# Designing a nanobody against a DUF2441 protein

The starting design is a 123-residue nanobody that binds, as modelled, mainly through its CDR3 loop. Its target is a DUF2441 domain-containing protein from an unclassified Niallia. All structures and binding outcomes here come from prediction, not experiment.

Target sequence: MSEEYFHVSRDDLKIGSILEAKYGQIIQDSRYFMFNDLNYSQYLKEMIIEEERVQSFPKIPSRLKCIYVVDSIELAKKYLKEFNKEFIYRVKITDGIIHKVDMKWMDYNRQSLENIREIARRYFSGQTIGQDTFIECLVEGTVVIENKIYI

Starting nanobody: QVQLQESGGGLVQAGGSLRLSCTASGRGFSEYSMGWFRQAPGKDREFVAAIDGKGTILDNAGSVKGRFTISRDNAKNTVYLQMNSLKPEDTAVYYCAADYLDYRDPSDVDLYWGQGTQVTVSS

Residues are numbered sequentially along each chain, not by an antibody scheme. The binder's CDR3 lies across the target's Tyr23, Ile26, Tyr68 and Tyr79, and its aspartates pair with target Arg10, Lys22 and Lys85. Binder Phe37, Phe47, Ala50, Ala97 and Asp99 surround target Phe35.

Each round edits the baseline, the best binder so far.

## Round 1

Q: What does L111I in CDR3 do?

A: It brings a predicted gain and becomes the baseline. Leucine rests against target Ile26, while isoleucine also reaches target Tyr32, so its branching may fit this hydrophobic surface better. Elsewhere, binder Arg27 picks up contacts with target Asn84 and Glu86.

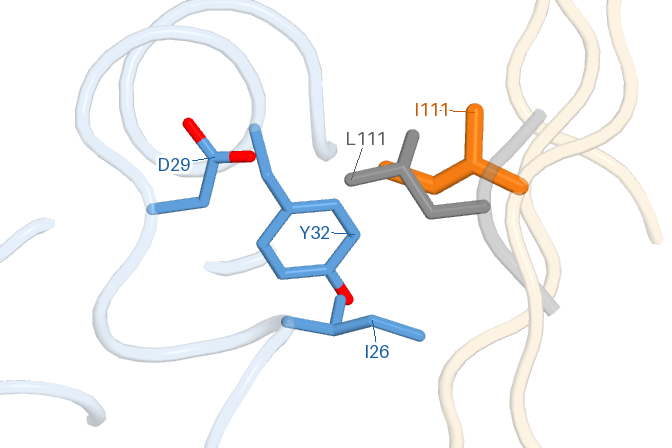
L111I near target Ile26, Asp29 and Tyr32, with the old side chain gray, the new one orange and target residues blue. Each close-up shows one of several predicted models, with close polar atoms joined by dashes; the text counts only contacts that most of the models share.

## Round 2

Q: How does L101G in CDR3 fare?

A: It ranks about level and is not kept. Leucine touches target Tyr23, Ile27 and Tyr32, whereas glycine makes no lasting contact. New contacts may compensate, including one between binder Tyr103 and target Tyr23.

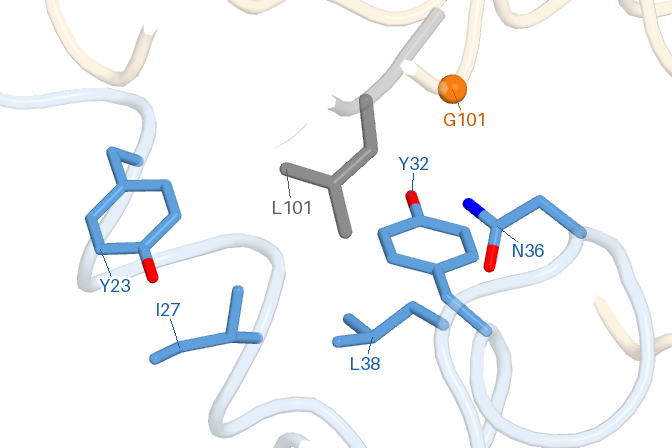
L101G near target Tyr23, Ile27 and Tyr32.

## Round 3

Q: What follows from L58F in CDR2 with D105Y in CDR3?

A: A large predicted loss, so both are dropped. In the baseline, Leu58 touches target Asn36, while Asp105 hydrogen-bonds to target Tyr79 and forms a salt bridge with target Lys85. Tyrosine is bulkier and cannot supply that charge. The edited binder has no reliable modelled placement, so its contacts cannot be read.

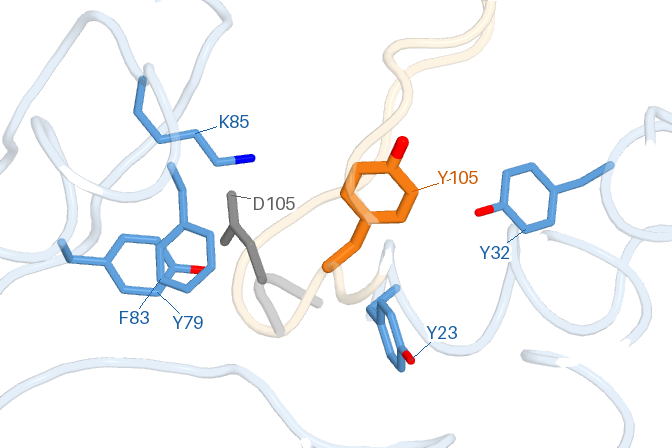
D105Y near target Tyr79, Phe83 and Lys85.

## Round 4

Q: What does S107T in CDR3 do?

A: The design ranks lower, and serine stays. Threonine keeps both the contact with target Tyr68 and the hydrogen bond to target Tyr79, and presses against Tyr79 as well. Its extra methyl group may crowd the site, and neighbouring binder Asp108 loses its packing against target Arg10.

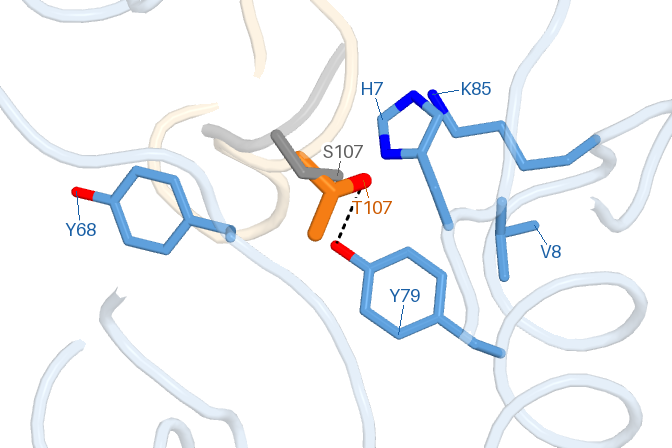
S107T near target Tyr68, Tyr79 and Lys85.

## Round 5

Q: How does L58F fare alone?

A: The prediction hardly moves, and leucine stays. Phenylalanine keeps the contact with target Asn36 and adds target Phe35, to no evident benefit. Its being tolerated points to D105Y as the likely cause of the loss in round 3.

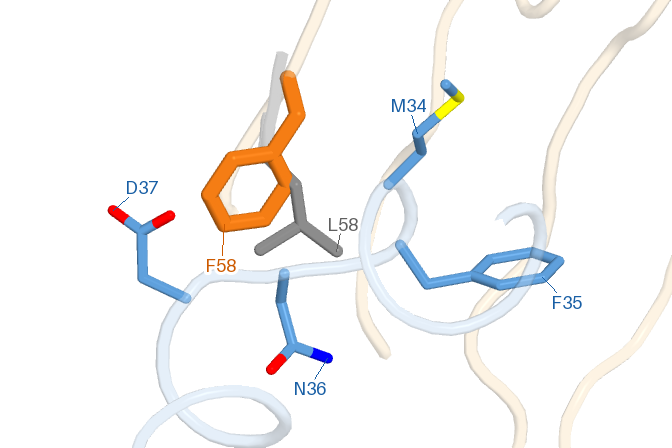
L58F near target Phe35 and Asn36, with the old binder laid onto the new pose.

## Round 6

Q: What comes of R27H in CDR1 with L58S in CDR2?

A: The pair ranks much like the baseline and is set aside. Histidine gives up arginine's hydrogen bond to target Asn84 and salt bridge with target Glu86, while serine only grazes target Asn36. These contacts appear dispensable, even the charge pair.

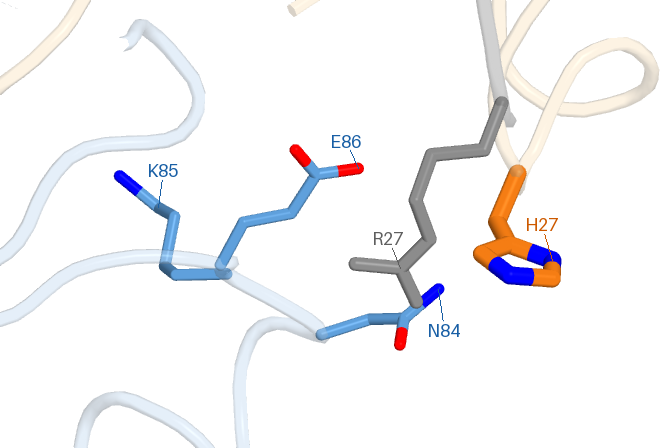
R27H near target Asn84, Lys85 and Glu86.

## Round 7

Q: What does A98K in CDR3 do?

A: It gives a predicted loss and is discarded. Neither alanine nor lysine holds a contact with the target, so direct contacts do not explain this. The long, charged side chain may disturb the base of the loop.

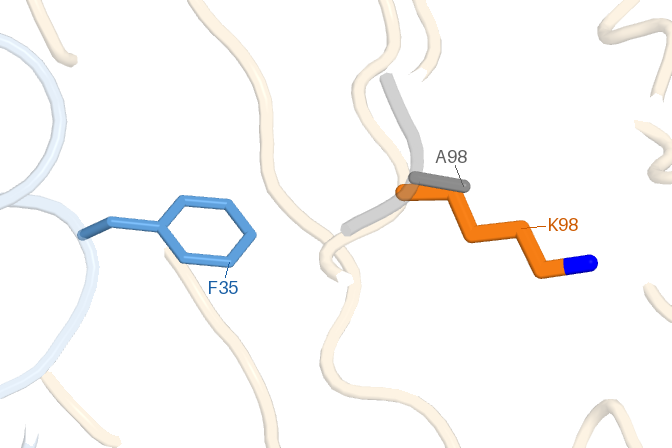
A98K near target Phe35.

## Round 8

Q: How does D99L in CDR3 fare?

A: It ranks higher and joins the baseline. Aspartate lies against target Tyr32 and Phe35, and leucine keeps only Phe35. A hydrophobic side chain probably suits these aromatic surroundings better than a charge that is costly to shield from water. Binder Tyr103 also gains contacts with target Tyr23 and Ile27.

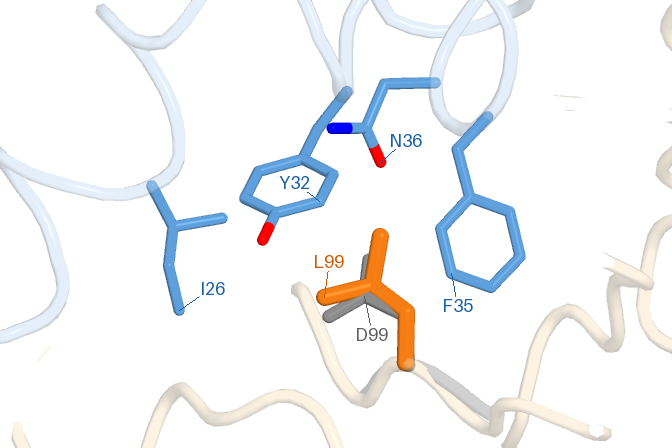
D99L near target Tyr32, Phe35 and Asn36.

## Round 9

Q: What follows from S33A in CDR1 with Y103F in CDR3?

A: The ranking is essentially unchanged, and neither is kept. Each edit removes a hydroxyl group. Alanine loosens serine's contact with target Phe35. Phenylalanine retains tyrosine's contacts with target Tyr23, Ile27, Asn39 and Gln42, losing only Glu46. Neither hydroxyl seems essential.

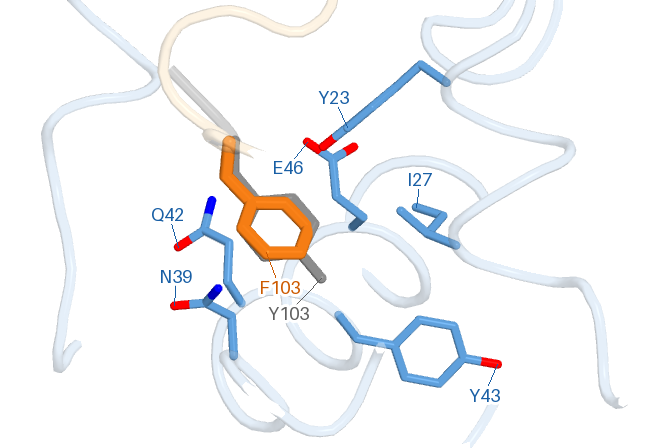
Y103F near target Tyr23, Ile27, Gln42 and Glu46.

## Round 10

Q: What comes of R104T with D108G, both in CDR3?

A: The design ranks far lower, and both are dropped. Threonine largely loses arginine's contact with target Phe83. Glycine gives up aspartate's salt bridge with target Lys85 and its hydrogen bond to the backbone of target Arg10. Losing these polar links is a plausible cause, but the two edits cannot be separated.

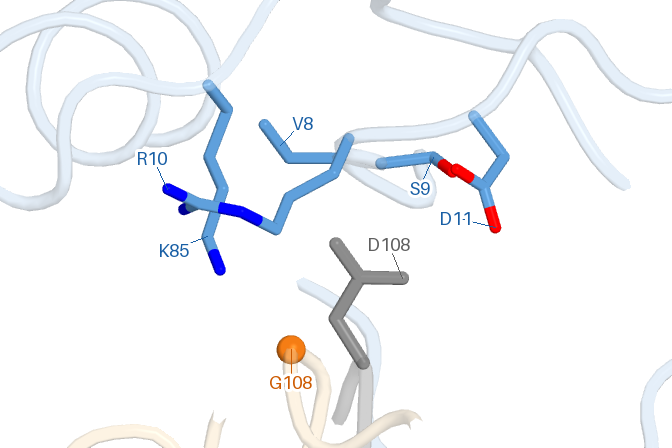
D108G near target Ser9, Arg10 and Lys85.

## Round 11

Q: What does Y103Q in CDR3 do?

A: There is no clear predicted change, so tyrosine stays. Glutamine lets go of target Tyr23, Ile27 and Asn39, but still touches target Gln42 and forms a hydrogen bond to target Glu46. A polar contact can apparently stand in for aromatic packing here.

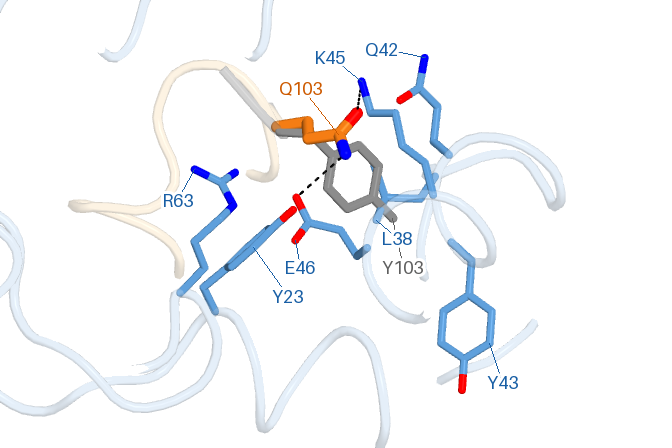
Y103Q near target Tyr23, Gln42 and Glu46.

## Round 12

Q: How does V109L in CDR3 fare?

A: It ranks below the baseline and is not kept. Both side chains meet target Tyr23 and Ile26, but the longer leucine may displace its neighbours. Binder Leu101 loses touch with target Tyr23, and binder Phe37 with target Tyr32.

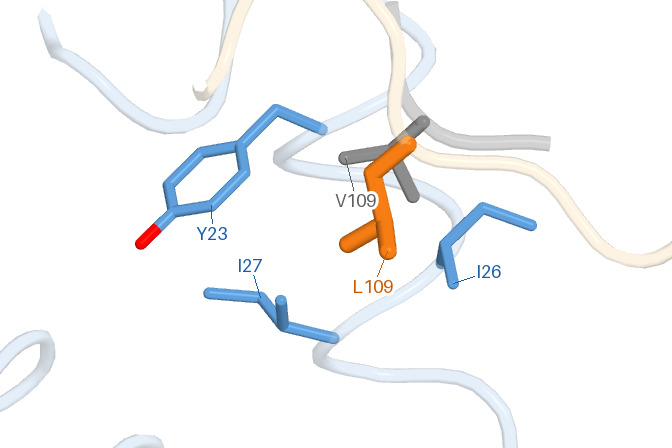
V109L near target Tyr23, Ile26 and Ile27.

## Round 13

Q: What does S107V in CDR3 do?

A: The result is a predicted loss, and serine remains. Valine sits against target Tyr68 and Tyr79 without serine's hydrogen bond. Threonine kept that bond and also ranked lower, so their shared branched bulk is the likelier problem.

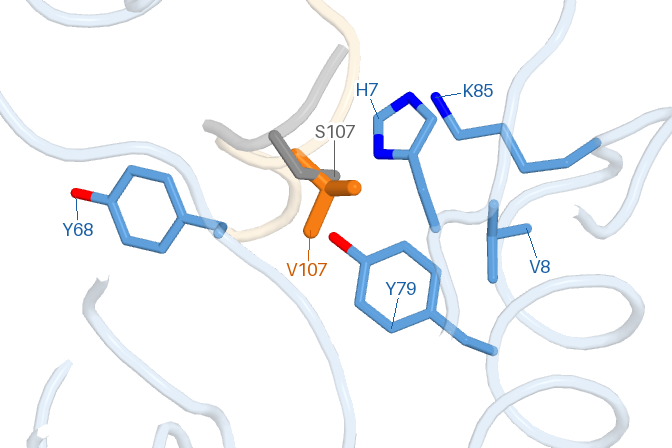
S107V near target Tyr68, Tyr79 and Lys85.

## Round 14

Q: What follows from Y103H with R104H in CDR3?

A: Together they rank lower and are discarded. His103 hydrogen-bonds to target Tyr23 and still touches target Gln42, but loses target Ile27, Asn39 and Glu46. His104 keeps arginine's contact with target Phe83 and adds target Asp107. Position 103 tolerates other replacements, which casts some suspicion on R104H, though neither edit is tested alone.

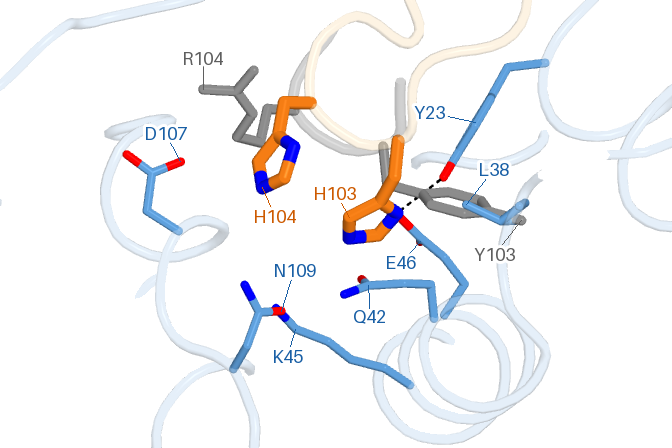
Y103H and R104H near target Tyr23, Gln42 and Asp107.

## Round 15

Q: How does G35A in CDR1 fare?

A: It ranks about the same, and glycine stays. Alanine's methyl group turns a glancing contact with target Phe35 into a steady one. That ring already has several binder partners, so another may add little.

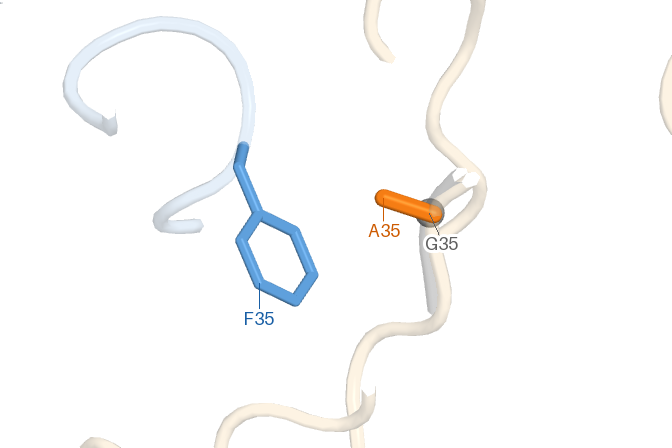
G35A near target Phe35.

## Round 16

Q: What does S107E in CDR3 do?

A: It produces a large predicted loss and is dropped. Glutamate lies against target Tyr68 and Tyr79 but lacks serine's hydrogen bond. It probably adds the cost of a partly buried charge to the crowding suspected with threonine and valine.

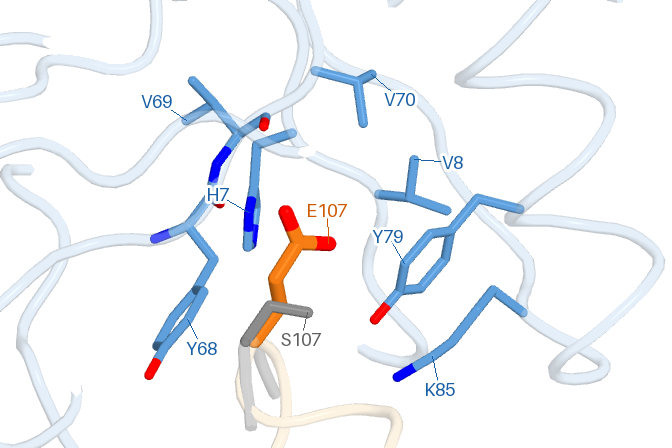
S107E near target His7, Tyr68 and Tyr79.

## Round 17

Q: What comes of S33D in CDR1 with D110E in CDR3?

A: The pair ranks lower, and neither is kept. Asp33 stays against target Phe35 and adds a hydrogen bond to target Asn36. Glu110 preserves the salt bridge with target Lys22 and no longer sits close to the like-charged target Asp11. These contacts look harmless, but binder Ala97 loses touch with target Phe35. A new charge beside that ring may be unfavorable, though neither edit is isolated.

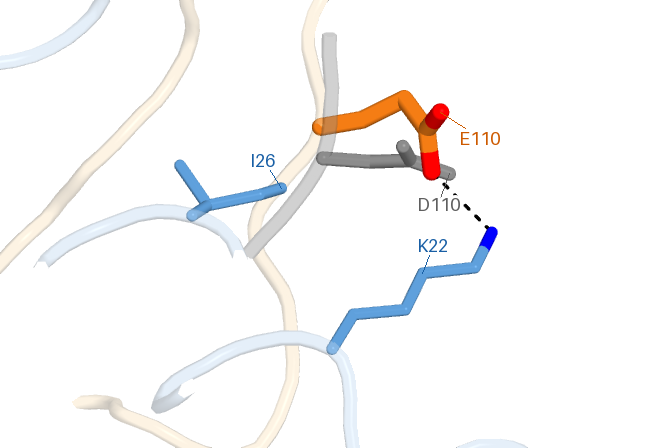
D110E near target Lys22 and Ile26.

## Round 18

Q: What follows from D59G in CDR2 with S107G in CDR3?

A: The pair yields a predicted gain and becomes the baseline. Gly59 mostly gives up aspartate's contact with target Met34. Gly107 loses the hydrogen bond to target Tyr79 and only brushes target His7 and Tyr68. Removing a charge beside methionine may help, as may relieving crowding at position 107, but the credit belongs to the pair.

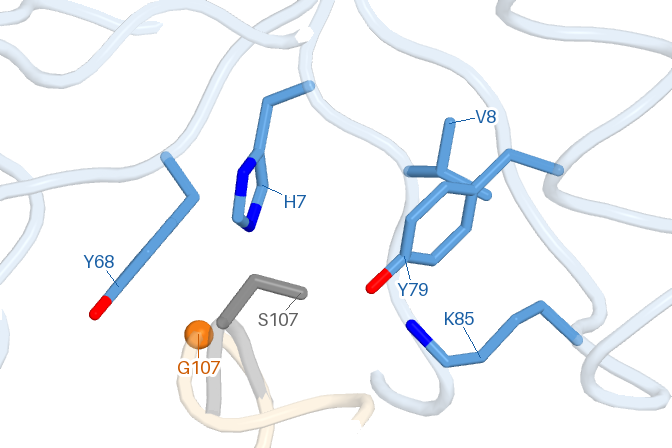
S107G near target His7, Tyr68 and Tyr79.

## The final design

The best design carries D59G, D99L, S107G and L111I. It ranks far higher than the start, and its interface is predicted with confidence.

Final nanobody: QVQLQESGGGLVQAGGSLRLSCTASGRGFSEYSMGWFRQAPGKDREFVAAIDGKGTILGNAGSVKGRFTISRDNAKNTVYLQMNSLKPEDTAVYYCAALYLDYRDPGDVDIYWGQGTQVTVSS

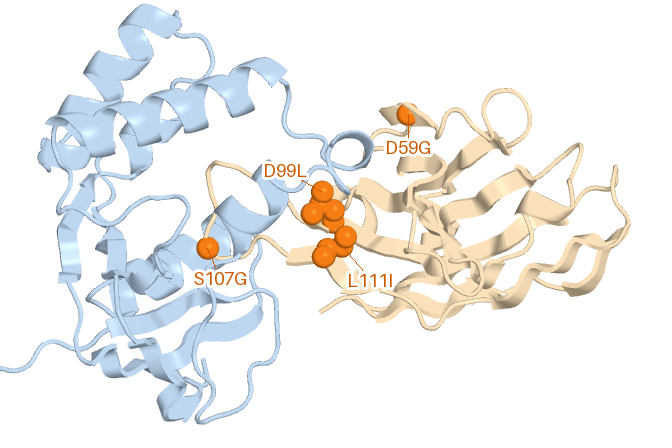
The whole final complex, with the target pale blue, the binder pale orange and side chains that differ from the start as orange spheres.

## What this target wants

The predictions favor hydrophobic side chains around target Tyr32 and Phe35, supplied by binder Phe37, Phe47, Ala50, Ala97, Leu99 and Ile111. Leucine beats aspartate at 99, and isoleucine beats leucine at 111. Against target Tyr23 and Ile26, compact Val109 does better than leucine.

They also favor keeping binder Asp105 and Asp108, which both pair with target Lys85 and hydrogen-bond to target Tyr79 and the Arg10 backbone, respectively. Binder Arg104, against target Phe83, and Asp110, paired with target Lys22, are worth retaining too. The evidence for all four comes from paired edits.

Binder position 107, beside target Tyr68 and Tyr79, is best kept small: serine, or glycine as tested together with Gly59. Binder positions 27, 58, 101 and 103 appear more forgiving.

The changes to avoid, going by the predictions, are branched or charged side chains at binder position 107, lysine at 98 and, more tentatively, acidic residues against target Phe35.